The target was an HPt domain-containing protein from Halieaceae.

Target sequence: MILGKFRAEIAGDIAALGELAASGDPEPIRALAHRLKGTCSNAQAMPISNVAKLLQTAMAAGDMSQAPGLINALQLERESLEQYLADKGL

Starting nanobody, numbered sequentially along the chain: QVQLQESGGGLVQAGGSLRLSCAASGSTIEFNTVGWYRQAPGKEREFVAAITYDGGTNYADSVKGRFTISRDNAKNTVYLQMNSLKPEDTAVYYCAVIAGYGNRAAYWGQGTQVTVSS

Predicted complex (target, then binder):
């Protein structure tokens, strides 16, 4: 189903963000966060999209110190979406 | 992942004040909504207050004007200042990290007892 592909895509994107954070280069993180923000906004997944926007902004400023906390917040919101969908039988 | 520890509870006379602290470890809570809930004996756990990542606050009607939630991101801590305490405020107070989907508490602290004597 389309929802299943969306869920797998955001899980993969967040995992990729975690890997990119180890490199110390903010630009690949900024770019992926920008795409994640757009993907989630288009799907009406606004809690995830809002955190992705914060990550994009922090990486655009070159502030790598915020990356671990913001990526953890993305994972929390993704887990929350999964629990919400599970509670709805999806 | 994140661990929450409440402190600052105790016994206080009606009209008194207490300040609760919710200290987080294992991960920053700077980018999360954090809330306080309470549970009196034999009652369901109920919402008290929440503070968003950007400083927005929300309060249960029963505590508006008496309680103030705040955060200190440098200390990775959220506070609940409780003034004009009443016996009905007696409960175990819990802090929680709240996720946006359904406003669900994702992580809970162990709780701190507040007892307000008349």
């Amino acid at each position: 189903m389309i929802l299943g592909k969306f869920r797998a895509e955001i899980a993969g994107d967040i995992a990729a963000l975690g890997e990119l954070a180890a490199s110390g280069d903010p630009e690949p993180i900024r770019a992926l966060a920008h795409r994640l923000k757009g993907t989630c906004s288009n799907a009406q997944a606004m809690p995830i999209s809002n955190v992705a926007k914060l990550l994009q902004t922090a990486m655009a400023a070159g502030d790598m110190s915020q990356a671990p906390g913001l990526i953890n917040a993305l994972q929390l919101e993704r887990e929350s979406l999964e629990q919400y969908l599970a509670d709805k039988g999806l | 992942q994140v661990q929450l520890q409440e402190s600052g509870g105790g016994l206080v006379q009606a009209g008194g004040s207490l300040r609760l602290s919710c200290a987080a470890s294992g991960s920053t809570i700077e980018f999360n909504t954090v809330g306080w809930y309470r549970q009196a004996p034999g009652k369901e756990r109920e919402f008290v207050a929440a503070i968003t990542y950007d400083g927005g606050t929300n309060y249960a009607d029963s505590v508006k004007g008496r309680f103030t939630i705040s955060r200190d991101n440098a200390k990775n801590t959220v506070y609940l200042q409780m003034n004009s305490l009443k016996p009905e405020d007696t409960a175990v107070y819990y802090c929680a990290v709240i996720a946006g989907y359904g406003n669900r508490a994702a992580y809970w602290g162990q709780g701190t007892q507040v007892t307000v004597s008349s």

All structures and binding outcomes described here were predicted computationally, and none was measured.

The first mutant carried Y101F in CDR3. The nanobody's Tyr101 lay against target residues Ala45, Pro47, Ile48, Glu77, Ser80, Leu81 and Tyr84, and hydrogen-bonded to the Ile48 backbone. The model suggested that the mutation enhanced recognition of the target, and this mutant became the baseline. Phe101 lost the hydrogen bond but kept all seven neighbours, so this largely nonpolar pocket probably valued the ring more than the hydroxyl.

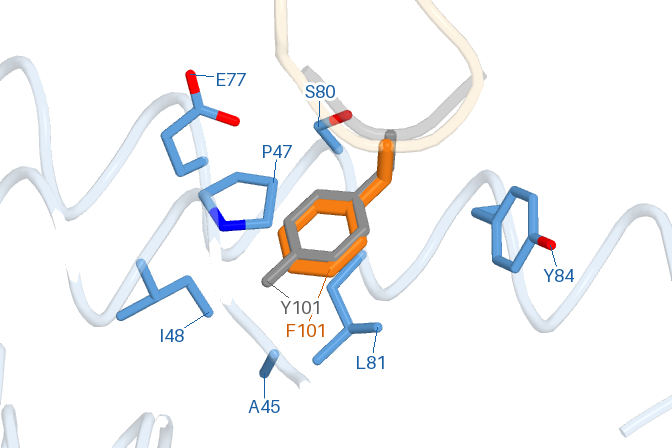
Y101F among Ala45, Pro47, Ile48, Leu81 and Tyr84, with the old side chain gray, the new one orange and target residues blue. Here and below, any dashes link polar atoms that lie close in one sampled model; the discussion ignores those that don't recur across predictions.

In CDR1, F31E replaced a ring that rested on the target's Gln66, Gly69 and Leu70. Here predicted binding fell sharply. No reliable pose emerged, plausibly because a carboxylate was a poor cover for the surface of a glycine and a leucine.

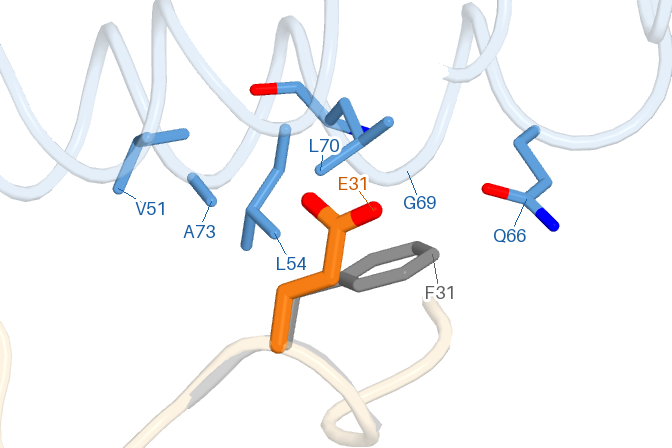
F31E overlaid on the baseline pose, near target Gln66, Gly69 and Leu70.

F101I exchanged the ring in the pocket around target Ile48 and Leu81 for a branched aliphatic group. The computed result was a large deterioration in binding. The nanobody could not be placed with confidence, suggesting that the pocket required the size or flat shape of a ring as well as hydrophobicity.

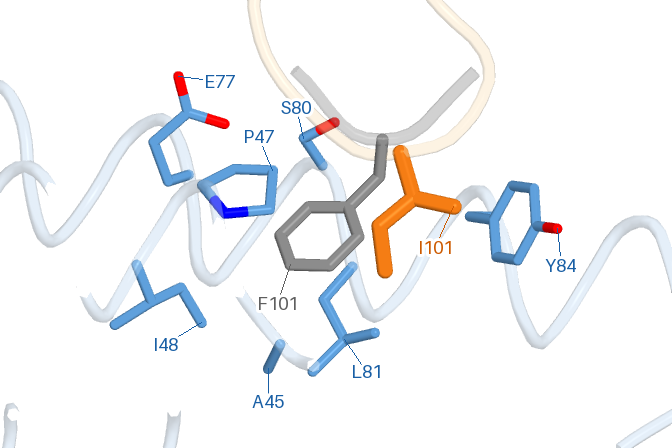
F101I overlaid on the baseline pose, among target Pro47, Ile48, Leu81 and Tyr84.

The next mutation, R104F, altered a CDR3 arginine that touched the target's Gln83 and formed a salt bridge with its Asp87. The model indicated a much weaker interface. It found no dependable binding mode, perhaps because phenylalanine offered no charge to pair with Asp87.

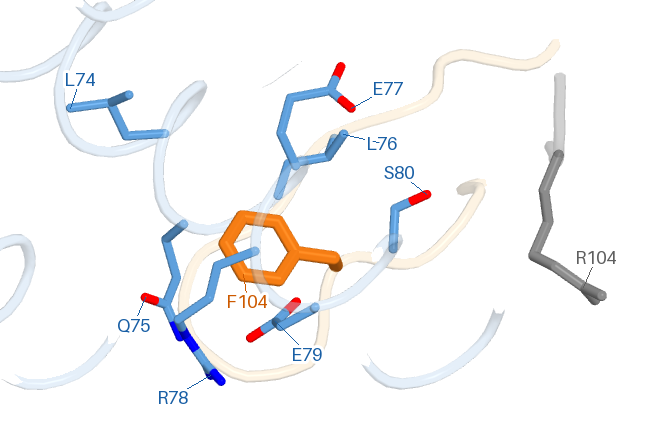
R104F overlaid on the baseline pose, with target residues Leu74 to Ser80.

Y107E changed the CDR3 tyrosine that packed against target Leu76. The prediction was that it severely hindered recognition. The arrangement of the complex became uncertain, as might be expected when a charged group replaces an aromatic face beside a leucine.

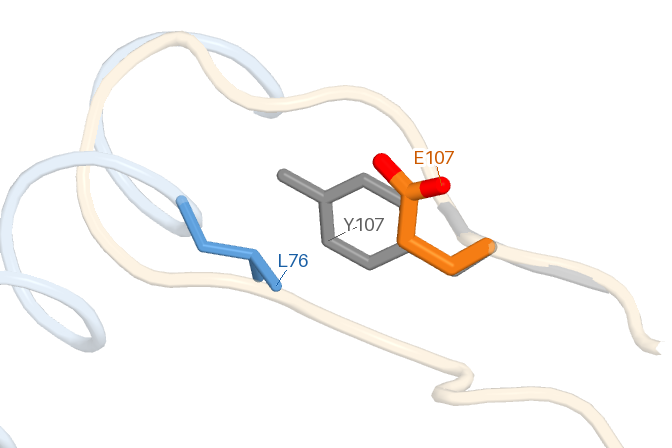
Y107E overlaid on the baseline pose, beside target Leu76.

R104K substituted lysine for the arginine that contacted target Gln83 and Asp87. In this case modelled binding stayed about level, and the baseline kept arginine. Lys104 preserved the salt bridge without packing on Gln83, which implied that the positive charge was the more important feature.

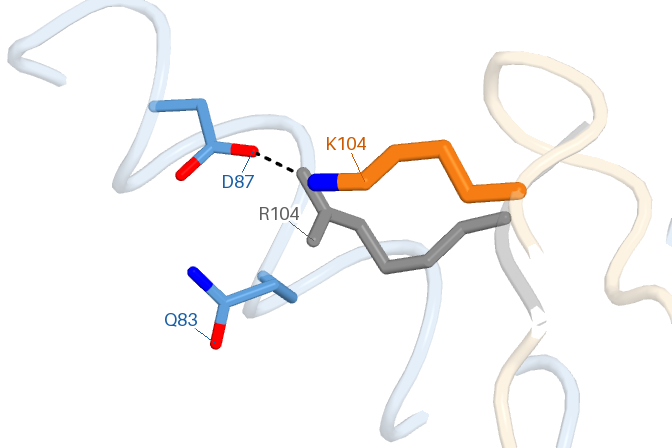
R104K with target Gln83 and Asp87.

A99G removed the methyl group of a CDR3 alanine that leaned on target Leu76. Predicted binding improved, and the mutant, which also carried Y101F, became the new baseline. Gly99 only grazed the target's Leu76, Glu77 and Ser80, while the nanobody's Phe101 now made a backbone hydrogen bond to Ser80. Less bulk or more backbone freedom may have let the loop settle against the helix.

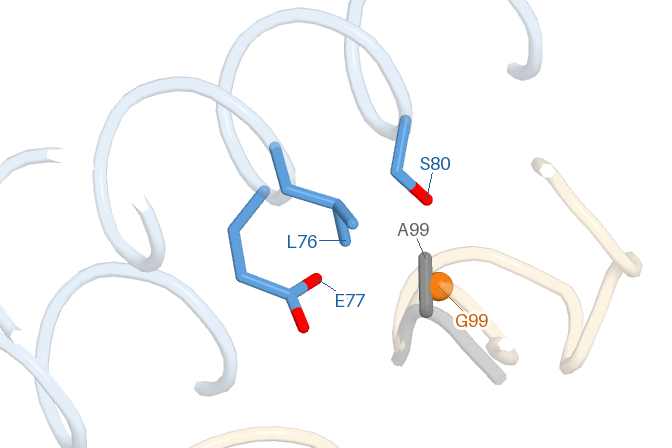
A99G beside target Leu76, Glu77 and Ser80.

G99R placed a long, positive side chain where that glycine had just brushed target Leu76, Glu77 and Ser80. According to the model, the interface was greatly weakened. No convincing pose was obtained despite the acidic Glu77 nearby, so any attraction was probably outweighed by crowding or lost flexibility.

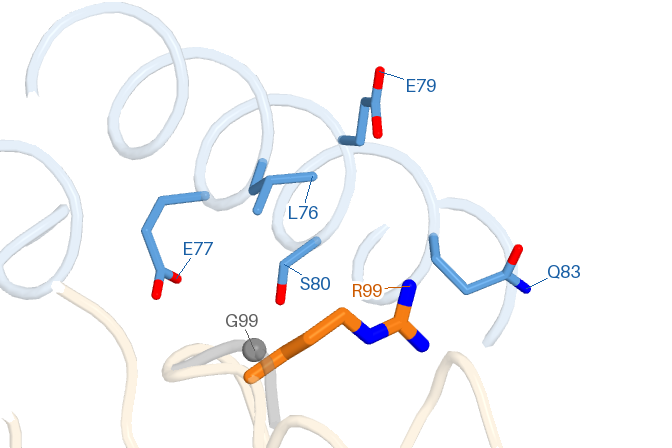
G99R with target Leu76, Glu77, Glu79, Ser80 and Gln83.

F101E introduced an acid in place of the ring that filled the target pocket and whose backbone bonded to Ser80. The calculations suggested that recognition was badly impaired. The complex had no well-defined pose. Burying a negative charge among nonpolar residues, close to the target's own Glu77, was likely to be costly.

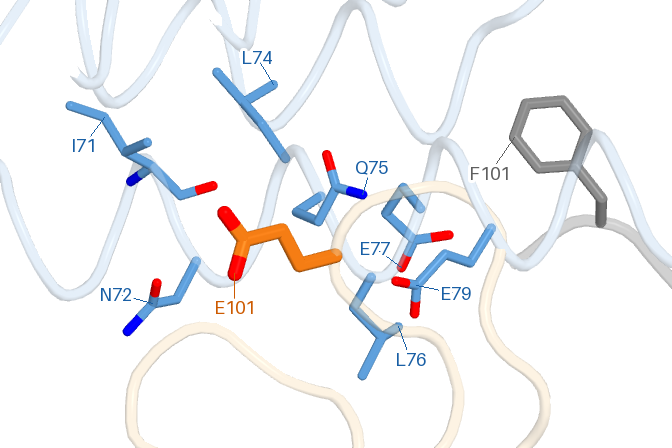
F101E overlaid on the baseline pose, with target Leu74, Gln75, Leu76 and Glu77.

F101N put a small, neutral amide in place of the same ring, which contacted target Pro47, Ile48, Leu81 and their neighbours. Here expected binding dropped steeply. Again the model could not position the nanobody reliably. Avoiding a charge was evidently insufficient, presumably because asparagine was too small and polar for the pocket.

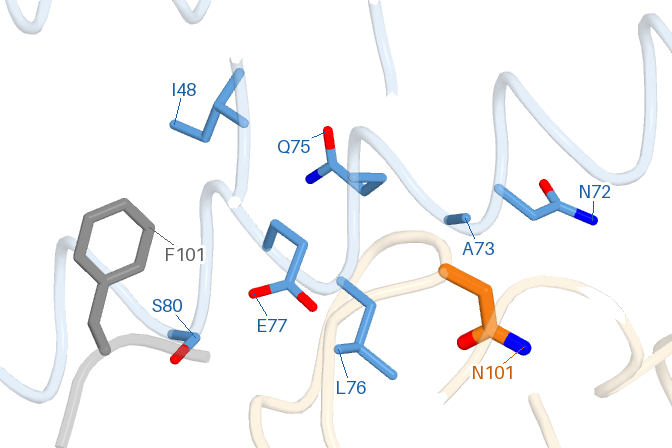
F101N overlaid on the baseline pose, with target Ile48, Leu76, Glu77 and Ser80.

In CDR1, S27Q lengthened a residue that hydrogen-bonded to the target's Asn72. The computed outcome was that binding held roughly steady, and serine was retained. Gln27 kept the bond and added some packing on Asn72, suggesting that either polar side chain could serve here and that the extra contact was worth little.

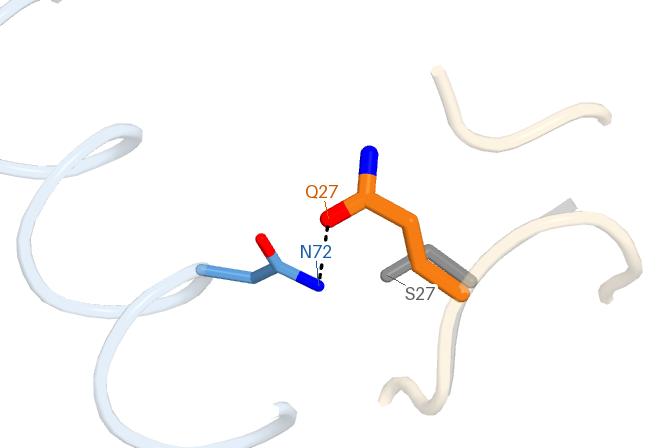
S27Q beside target Asn72.

F31H offered a smaller, more polar ring in place of the phenylalanine lying on target Gln66, Gly69 and Leu70. The model indicated that the interface weakened drastically. It settled on no trustworthy pose. Considered alongside F31E, this pointed to a need for a broad nonpolar face, which aromaticity alone did not supply.

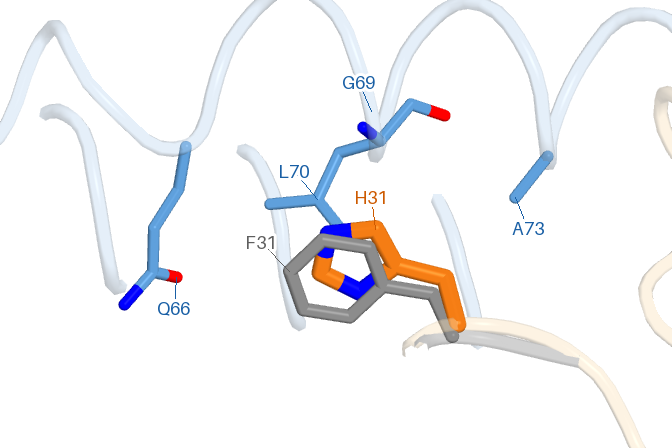
F31H overlaid on the baseline pose, near target Gln66, Gly69, Leu70 and Ala73.

F101Y restored the hydroxyl to the ring in the target's Ile48 and Leu81 pocket, now in the presence of Gly99. The model suggested that this hindered recognition, though less than the other replacements of Phe101. Tyr101 kept the packing and the backbone bond to Ser80, and added hydrogen bonds to the backbone of target Ala45 and Ile48. As in the first comparison, such bonds apparently did not repay the cost of taking a hydroxyl out of water.

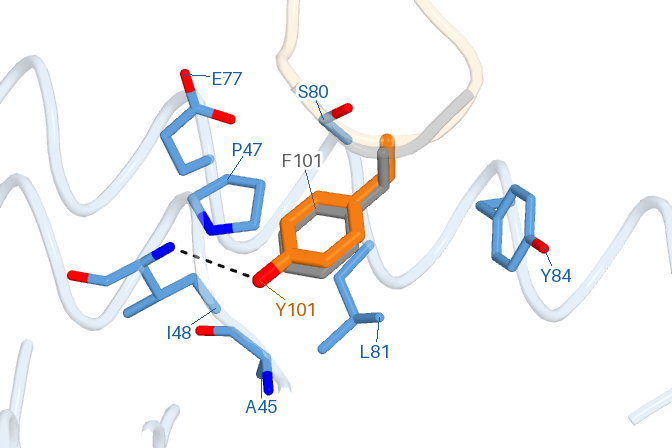
F101Y among target Ala45, Pro47, Ile48, Leu81 and Tyr84.

G99V added a branched side chain to the glycine that skimmed target Leu76, Glu77 and Ser80. Here predicted binding was much lower. Val99 packed on Ser80 and the nanobody's Tyr107 gained a hydrogen bond to target Glu79, but its Arg104 lost the salt bridge to Asp87. The added bulk seemed to have rearranged CDR3 at the expense of a more valuable contact.

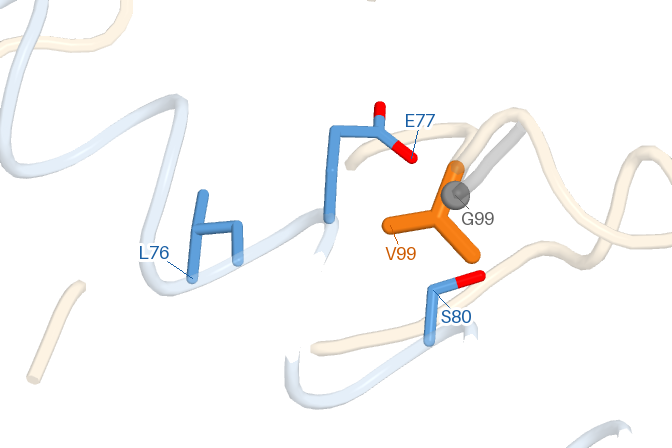
G99V beside target Leu76, Glu77 and Ser80.

R104V shortened and neutralised the residue that reached target Gln83 and Asp87. The modelled result was a marked deterioration in binding. Val104 still touched Gln83, but the salt bridge was gone, the pose shifted and the nanobody's Phe101 lost its packing on target Glu77. Together with the phenylalanine and lysine mutants, this suggested that the charge pair helped hold the loop in place.

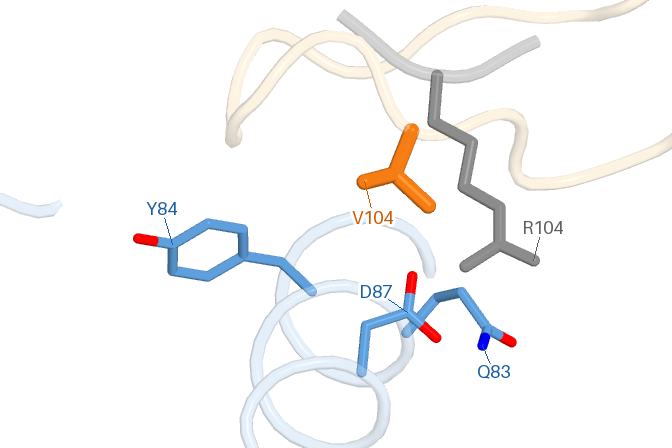
R104V with target Gln83, Tyr84 and Asp87.

T28V swapped a hydroxyl for a methyl group on a CDR1 threonine that made only slight contact with target Gly69. The model indicated a far weaker interface. Val28 had no consistent contact with the target, and the neighbouring Ser27 lost its hydrogen bond to target Asn72. The threonine hydroxyl may have supported the shape of CDR1, although the contacts alone did not explain so large an effect.

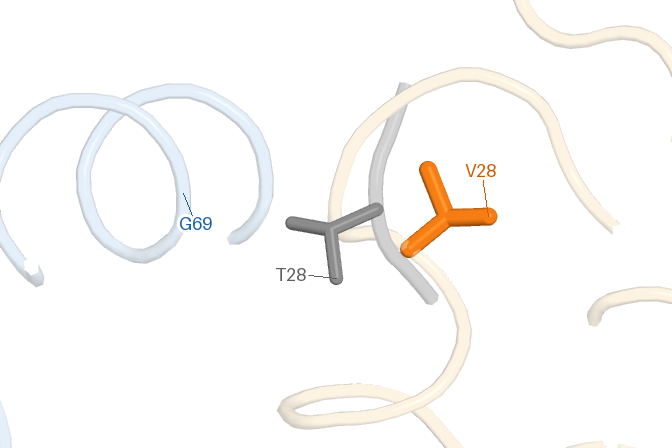
T28V beside target Gly69.

G99N gave a polar side chain to the glycine that lay lightly against target Leu76, Glu77 and Ser80. The calculations suggested that recognition suffered heavily. Asn99 packed on Ser80 and the nanobody's Tyr107 bonded to target Glu79, as in the valine mutant, but this time Phe101 lost its backbone hydrogen bond to Ser80. Since nonpolar, polar and charged residues all fared worse than glycine, the constraint was probably one of space or backbone geometry.

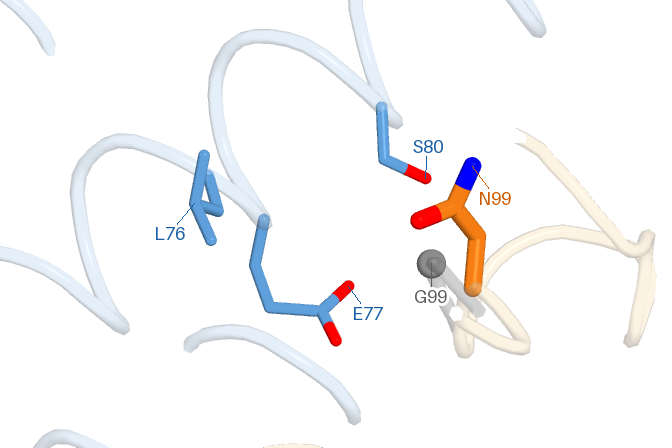
G99N beside target Leu76, Glu77 and Ser80.

The best design overall therefore combined Y101F and A99G. It had a confidently modelled interface and was predicted to bind far better than the starting nanobody.

Final sequence: QVQLQESGGGLVQAGGSLRLSCAASGSTIEFNTVGWYRQAPGKEREFVAAITYDGGTNYADSVKGRFTISRDNAKNTVYLQMNSLKPEDTAVYYCAVIGGFGNRAAYWGQGTQVTVSS

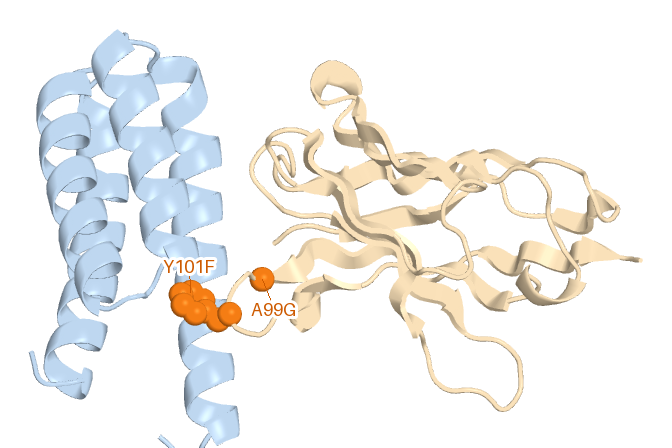
The whole final complex, with the target pale blue, the nanobody pale orange and the side chains that differ from the start as orange spheres.

For this mostly helical target surface, the predictions favored phenylalanine at nanobody position 101, filling the pocket formed by Ala45, Pro47, Ile48, Glu77, Ser80, Leu81 and Tyr84. Tyrosine came second, while isoleucine, asparagine and glutamate were strongly disfavored. They also favored glycine at position 99, close to the target helix, and a positive residue at 104, either arginine or lysine, opposite target Asp87. On either side, the nanobody's Phe31 covered target Gly69 and Leu70 and its Tyr107 covered Leu76, while serine or glutamine at 27 bonded to target Asn72, with threonine preferred to valine at 28. The final model also had nanobody Tyr53 on target Leu54 and a backbone hydrogen bond from Gly100 to target Glu77, neither of which was probed by mutation.

The predictions thus argued against acids at the three aromatic positions tested, histidine at 31, any side chain at 99 and loss of the charge at 104. They favored well-fitted rings, an unobstructed CDR3 and the salt bridge over simply adding hydrogen bonds.